# A nanobody against ribosomal protein bS20

Our target was bS20, a protein of the small ribosomal subunit, from the Patescibacteria group.

Target sequence: MPNTKSAKKALRQAQRRRVVNIRKKRALASTLKNFEKALEAKNKAEALRLFPLVQKELDKSAKTHIITKNTASRKKSRLAARLKKLSA

The site lay on two helical stretches, Lys44 to Lys56 and Ser73 to Ser87, where nonpolar side chains sat among lysines and arginines.

Starting nanobody: QVQLQESGGGLVQPGGSLRLSCAASGSSLRILYMGWYRQVPGKERELVATITDDGSTIFADSARGRFTISRGNAKNTVYLQMNNLKPEDTAVYYCWSLYSSGDFKNTWGQGTQVTVSS

Backbone model:
């Protein structure tokens, strides 16, 4: 029965995607938390060290549909503005 | 869009000096930060130094005291003067910019290799 073999493959792929998605959500959350901590501490060097990593994680999350492209764009803009204010 | 072009990398002996340049081009430029990050294979890019539109500078601990950063008169060019270079400074150096073009955006240059070896 071709449906049974296709169903088993689809289940394995879904489970793998779920594990990857959880890992990606945790990576984004951890990176954002570290950047937020640097902003709260007014640690410019640490915030600047982390900023490209945060931007990369937001872009990756949008590409893999963890968040929407519009959500990622909004977050990137807001984080850049906060970084700019910290340097003023 | 802003495009960044690095230059000035090369091979130098320990204790030597190099000066990196990065020129920004594109329409409607309002550059807020320009700076340098570096990357050793297998590791994330790490901050070296940045300079803001008001002239403030920010250095990583590994660069402080040995490197200086400055901007050209038109503020579209950034320079990194690297003195007393050590083998651990060997990396690809990337120019980075945070700029405004309606929204805040950032971009990277293509990178320039710096190799410190005897």
């Amino acid at each position: 029965m071709p449906n049974t073999k296709s169903a088993k493959k689809a289940l394995r792929q879904a489970q793998r995607r779920r594990v990857v998605n959880i890992r990606k959500k945790r990576a984004l959350a951890s990176t954002l938390k570290n950047f937020e901590k640097a902003l709260e501490a007014k640690n410019k060097a640490e915030a600047l060290r982390l900023f490209p990593l945060v931007q990369k994680e937001l872009d990756k999350s949008a590409k893999t549909h963890i968040i929407t492209k519009n959500t990622a764009s909004r977050k990137k803009s807001r984080l850049a503005a906060r970084l700019k204010k910290l340097s003023a | 869009q802003v495009q960044l072009q690095e230059s000035g990398g090369g091979l130098v002996q320990p204790g030597g000096s190099l000066r990196l340049s990065c020129a920004a081009s594109g329409s409607s430029l309002r550059i807020l930060y320009m700076g340098w990050y570096r990357q050793v294979p297998g590791k994330e890019r790490e901050l070296v130094a940045t300079i803001t539109d008001d002239g403030s500078t920010i250095f990583a601990d590994s660069a402080r005291g040995r490197f200086t950063i400055s901007r050209g008169n038109a503020k579209n060019t950034v320079y990194l003067q690297m003195n007393n270079l050590k083998p651990e400074d060997t990396a690809v150096y990337y120019c980075w910019s945070l700029y405004s073009s309606g929204d805040f955006k950032n971009t990277w240059g293509q990178g320039t290799q710096v190799t410190v070896s005897s």

We numbered each chain sequentially, without an antibody scheme. All structures and binding outcomes here came from computation, and none was measured. Each design added mutations to the template, the best nanobody up to that point.

## CDR2 and CDR3

We began with threonine in place of Asp54 and alanine in place of Asn106. Predicted binding was essentially unchanged, and the template stayed. Position 54 lost a faint touch on the target's Ser87, while position 106 still grazed its Phe51 and Gln55. Neither original side chain seemed to contribute much.

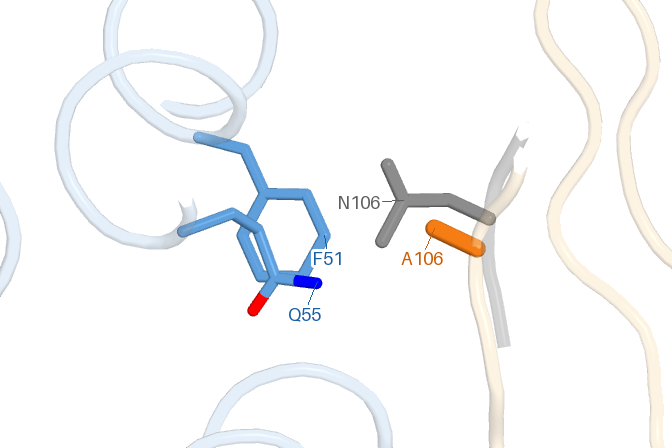
Alanine (orange) in place of Asn106 (gray), with the target's Phe51 and Gln55 (blue). Dashes in these pictures mark polar contacts in a single prediction; the description keeps to bonds found in a majority of the models.

Next came arginine in place of Ile58 and glycine in place of Asn106, which scored far below the template. No reliable binding arrangement emerged. Ile58 had rested against the target's Lys44, Ala45 and Leu48, so arginine may have brought positive charge too near that lysine, though glycine could also have loosened CDR3.

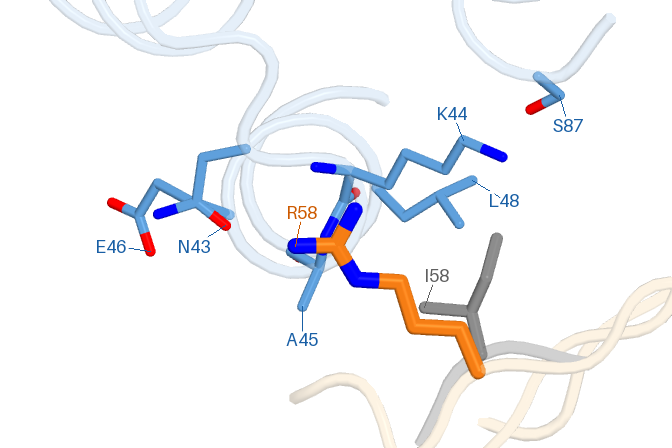
Arginine in place of Ile58, overlaid on the template's pose, near target Lys44, Ala45 and Leu48.

Valine in place of both Trp96 and Phe104 was predicted to be very harmful, leaving the complex uncertain. The tryptophan had covered the target's Leu48 and Phe51, and the phenylalanine its Ala80 and Ala81. Valine kept the hydrophobic character but probably lacked the reach.

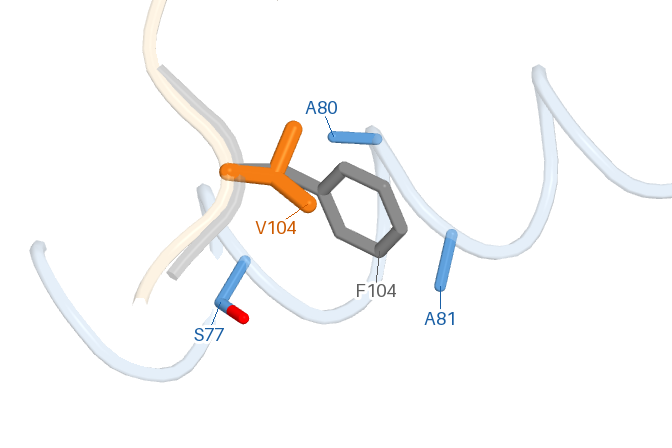
Valine in place of Phe104, overlaid on the template's pose, with target Ser77, Ala80 and Ala81.

With serine in place of Thr50 and arginine in place of Phe104, the nanobody ranked far worse and could not be placed with confidence. Serine lacked the methyl group of Thr50, which had met the target's Leu48. Arginine put a charge where a ring had lain over two target alanines. Either could have been costly.

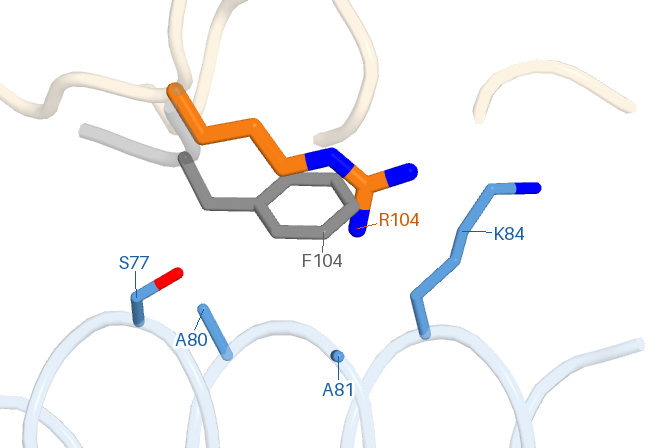
Arginine in place of Phe104, overlaid on the template's pose, among target Ser77, Ala80, Ala81 and Lys84.

## Around the target's Lys84 and Leu48

Aspartate in place of Leu32, with proline in place of Thr57, improved predicted binding, and this became the template. Like the leucine, Asp32 leaned on the target's Lys84, but it added a salt bridge, while the binder's Tyr33 lost contact with that lysine. Position 57 made no lasting contact either way. The charge pair was a plausible cause, although proline might have stiffened CDR2.

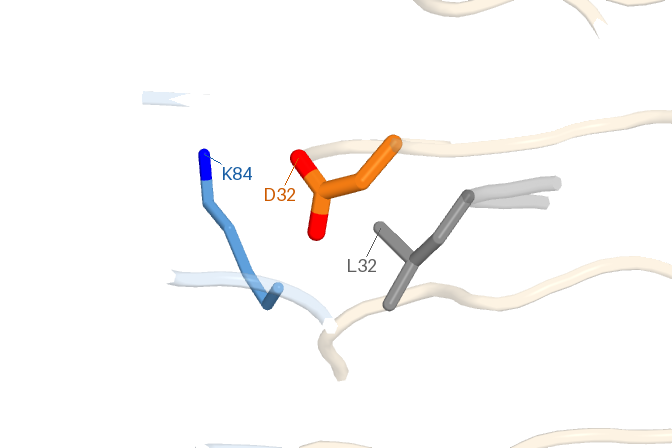
Aspartate in place of Leu32, beside the target's Lys84.

Glutamate in place of Tyr33 and leucine in place of Trp96 sharply reduced predicted binding. Tyr33 had pressed against the target's Leu48 and Ser87 and hydrogen-bonded to the backbone of Leu83 and Ser87. The nanobody shifted, and Glu33 formed a salt bridge with target Lys44 instead. Of the tryptophan's partners, Leu48, Phe51 and Leu83, leucine kept only Phe51. A new charge pair apparently could not make up for these losses.

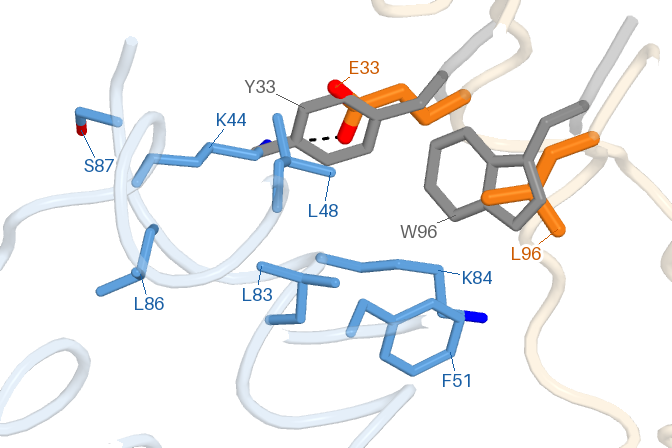
Glutamate in place of Tyr33 and leucine in place of Trp96, with target Lys44, Leu48, Phe51, Leu83 and Ser87.

## CDR3 between the helices

Leucine in place of Asp103 and arginine in place of Asn106 proved far inferior by the score, with no dependable model of the complex. Asp103 had only brushed the target's Ser77, whereas Asn106 lay against Phe51 in this template. Arginine may have been too bulky there.

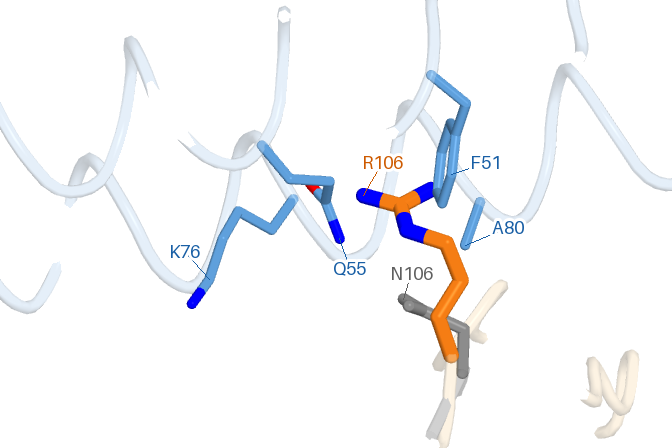
Arginine in place of Asn106, overlaid on the template's pose, near target Phe51, Gln55 and Lys76.

Then we had phenylalanine in place of Leu98 and tyrosine in place of Phe104, a design that ranked far worse. Leu98 had nestled against the target's Ala80, Leu83 and Lys84; the ring kept Ala80 but traded the others for Phe51. Tyr104 also kept Ala80 and hydrogen-bonded to Ser77, but lost Ala81 and Lys84. The larger side chains seemed to draw CDR3 away from Lys84.

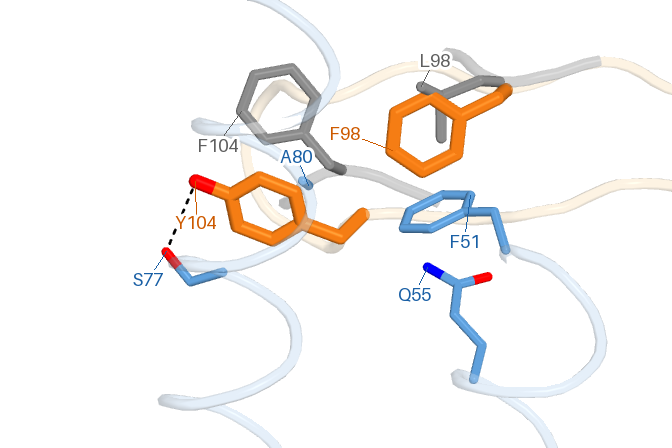
Tyrosine in place of Phe104 and phenylalanine in place of Leu98, with the old binder overlaid on the new pose, by target Phe51, Ser77 and Ala80.

## The face over Leu48 and Leu83

Tyrosine in place of Asp32, together with arginine in place of Thr50, greatly reduced predicted binding. The nanobody found no convincing position. Tyrosine could not keep the salt bridge to the target's Lys84, and arginine put a long, charged chain where a small one had met Leu48.

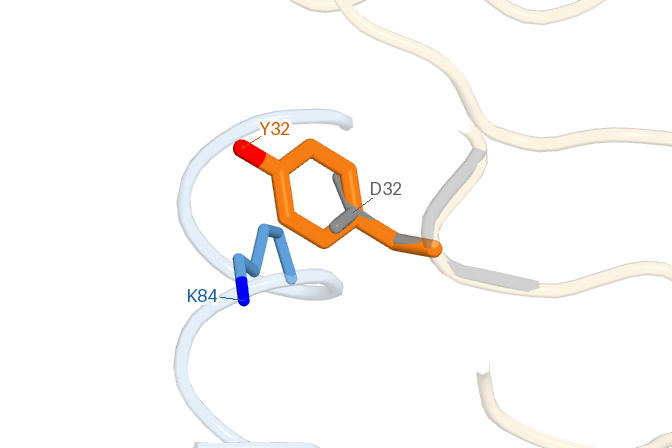
Tyrosine in place of Asp32, overlaid on the template's pose, beside target Lys84.

Isoleucine in place of Tyr33 and arginine in place of Trp96 scored far below the template and left the binding mode unresolved. Isoleucine had no hydroxyl to offer the target's backbone, and arginine was presumably a poor partner for its nonpolar Leu48, Phe51 and Leu83.

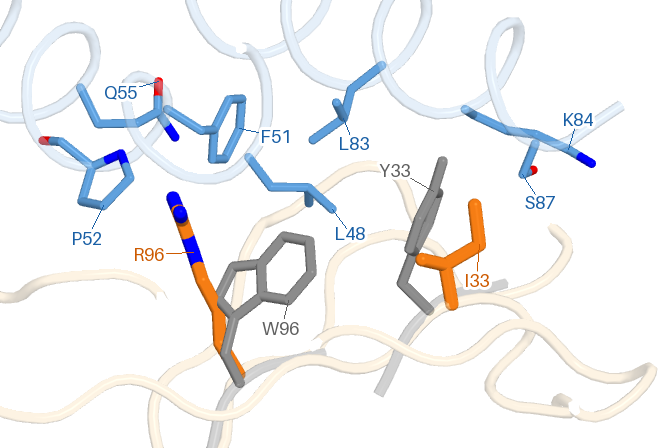
Isoleucine in place of Tyr33 and arginine in place of Trp96, overlaid on the template's pose, with target Leu48, Phe51, Leu83 and Ser87.

Methionine in place of Phe59 and asparagine in place of Leu98 were together predicted to be very harmful, yielding no trustworthy complex. Phe59 had scarcely reached the target's Ala45, so suspicion fell more on the polar amide facing Ala80 and Leu83.

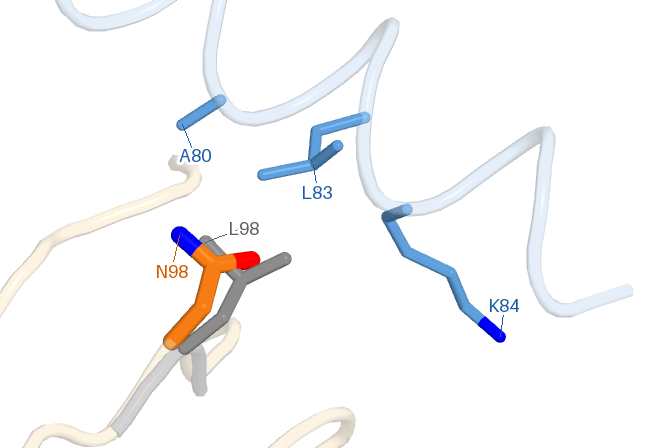
Asparagine in place of Leu98, overlaid on the template's pose, against target Ala80, Leu83 and Lys84.

Leucine in place of Tyr33 and isoleucine in place of Trp96 ranked far worse, without a credible docking. Both were hydrophobic, yet neither offered a broad ring for the target's Leu48 or a side-chain hydrogen bond. Nonpolar character alone appeared insufficient for this pair.

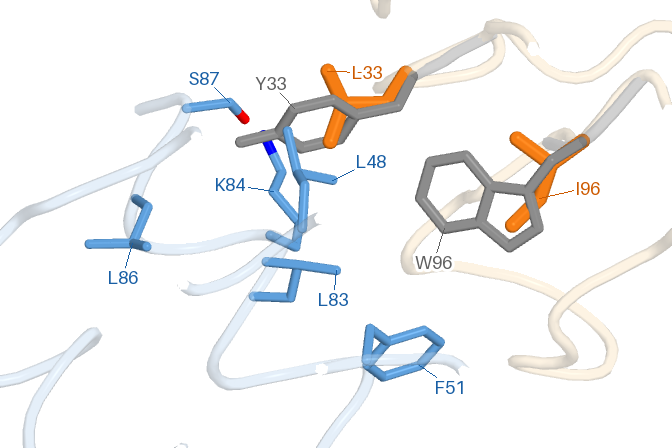
Leucine in place of Tyr33 and isoleucine in place of Trp96, overlaid on the template's pose, with target Leu48, Phe51, Leu83 and Ser87.

## The loops around the central patch

With leucine in place of both Arg30 and Ile58, predicted binding was reduced. Position 30 stayed clear of the target, and Leu58 met the same Lys44, Ala45 and Leu48 as isoleucine had. The contacts did not explain the drop.

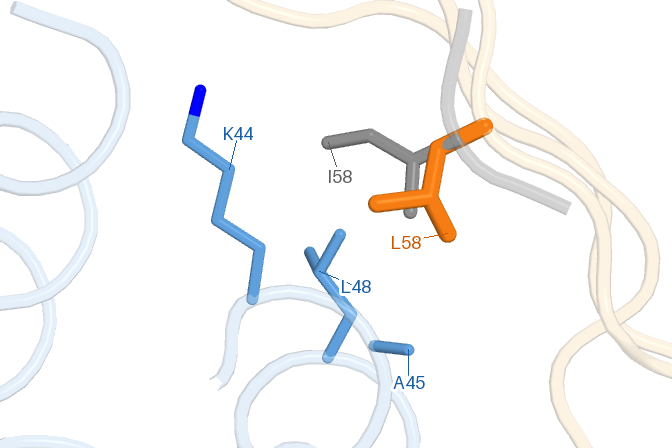
Leucine in place of Ile58, with target Lys44, Ala45 and Leu48.

Phenylalanine in place of Leu29 and tyrosine in place of Phe104 scored above the template and replaced it. Position 29 made no stable contact before or after, and Tyr104 retained the target's Ala80, Ala81 and Lys84, so the gain had no visible source. The result did suggest that Phe98 had been the trouble in the earlier Tyr104 design.

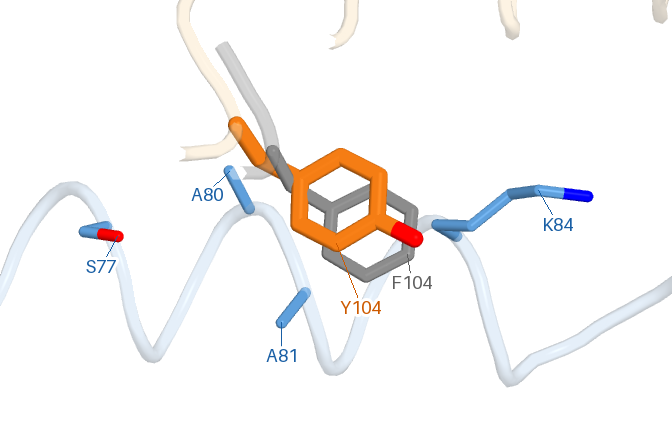
Tyrosine in place of Phe104, with target Ser77, Ala80, Ala81 and Lys84.

Histidine in place of Phe59 and tyrosine in place of Leu98 were far inferior by the score, and the nanobody's placement became uncertain. Phe59 had remained peripheral, while Leu98 had fitted among the target's Phe51, Ala80, Leu83 and Lys84. A ring probably crowded that space.

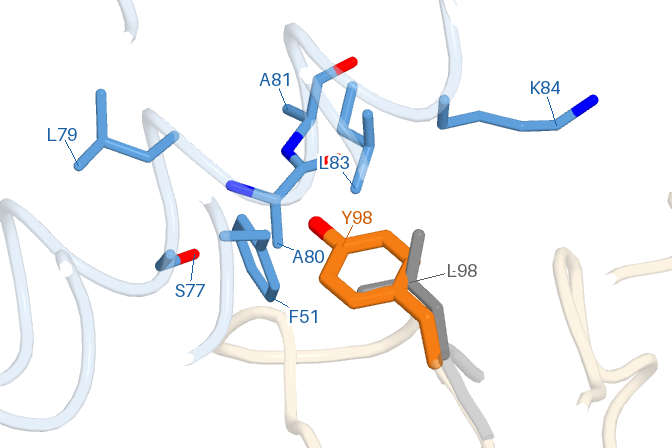
Tyrosine in place of Leu98, overlaid on the template's pose, among target Phe51, Ala80, Leu83 and Lys84.

Tyrosine in place of Asp32, with arginine in place of Asp103, ranked better and became the template. Tyr32 lay against the target's Lys84 without the salt bridge. Arg103 skimmed Ser73 and Arg74 as well as Ser77, which aspartate had grazed. These contacts hardly explained the gain, but they showed that the bridge was dispensable here. The outcome also pointed to Arg50 as the likelier problem in the earlier Tyr32 design.

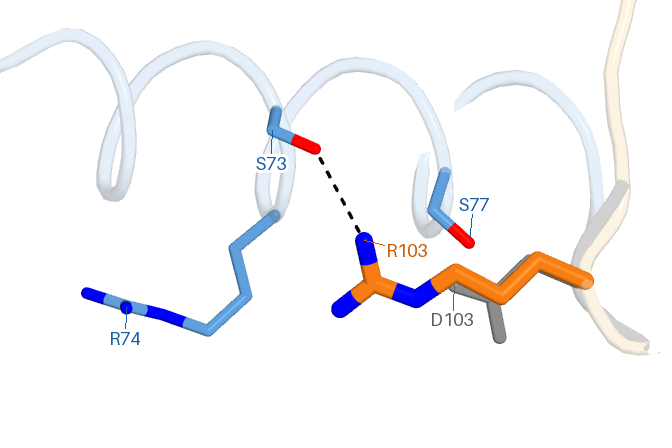
Arginine in place of Asp103, near target Ser73, Arg74 and Ser77.

## The whole interface

That design was the best overall, carrying Phe29, Tyr32, Pro57, Arg103 and Tyr104. It ranked far better than the start, though its predicted interface was only moderately confident.

Final nanobody: QVQLQESGGGLVQPGGSLRLSCAASGSSFRIYYMGWYRQVPGKERELVATITDDGSPIFADSARGRFTISRGNAKNTVYLQMNNLKPEDTAVYYCWSLYSSGRYKNTWGQGTQVTVSS

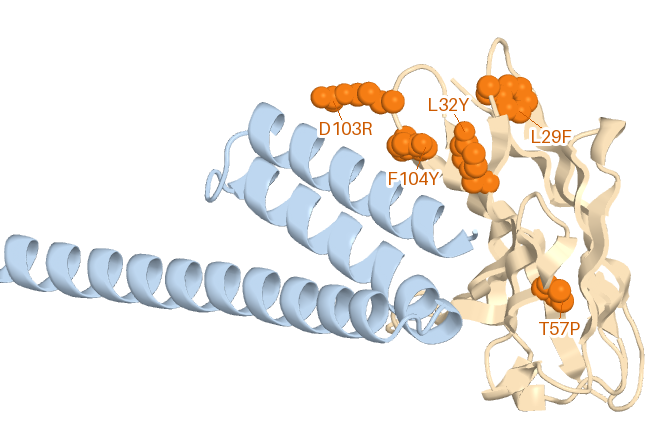
The final complex, with the target pale blue, the binder pale orange and side chains changed from the start as orange spheres.

So what did this target want? Mutations always came in pairs, so each preference was an inference. The predictions favored covering the target's Leu48, Phe51, Ala80 and Leu83 with three binder side chains: tyrosine at 33, which also hydrogen-bonded to the backbone, a large aromatic tryptophan at 96, and a compact, nonpolar leucine at 98. The binder's Thr50 and Ile58, with the unmutated framework residues Tyr37 and Leu47, completed the packing around Leu48.

Nearby, the predictions favored phenylalanine or tyrosine at binder position 104, and accepted leucine, aspartate or tyrosine at 32, against the target's Lys84. They disfavored designs that shrank or charged the rings at 33, 96 and 104, put a ring or amide at 98, or introduced arginine at 50, 58 or 106. Predicted gains came from varying the rim while keeping the center intact.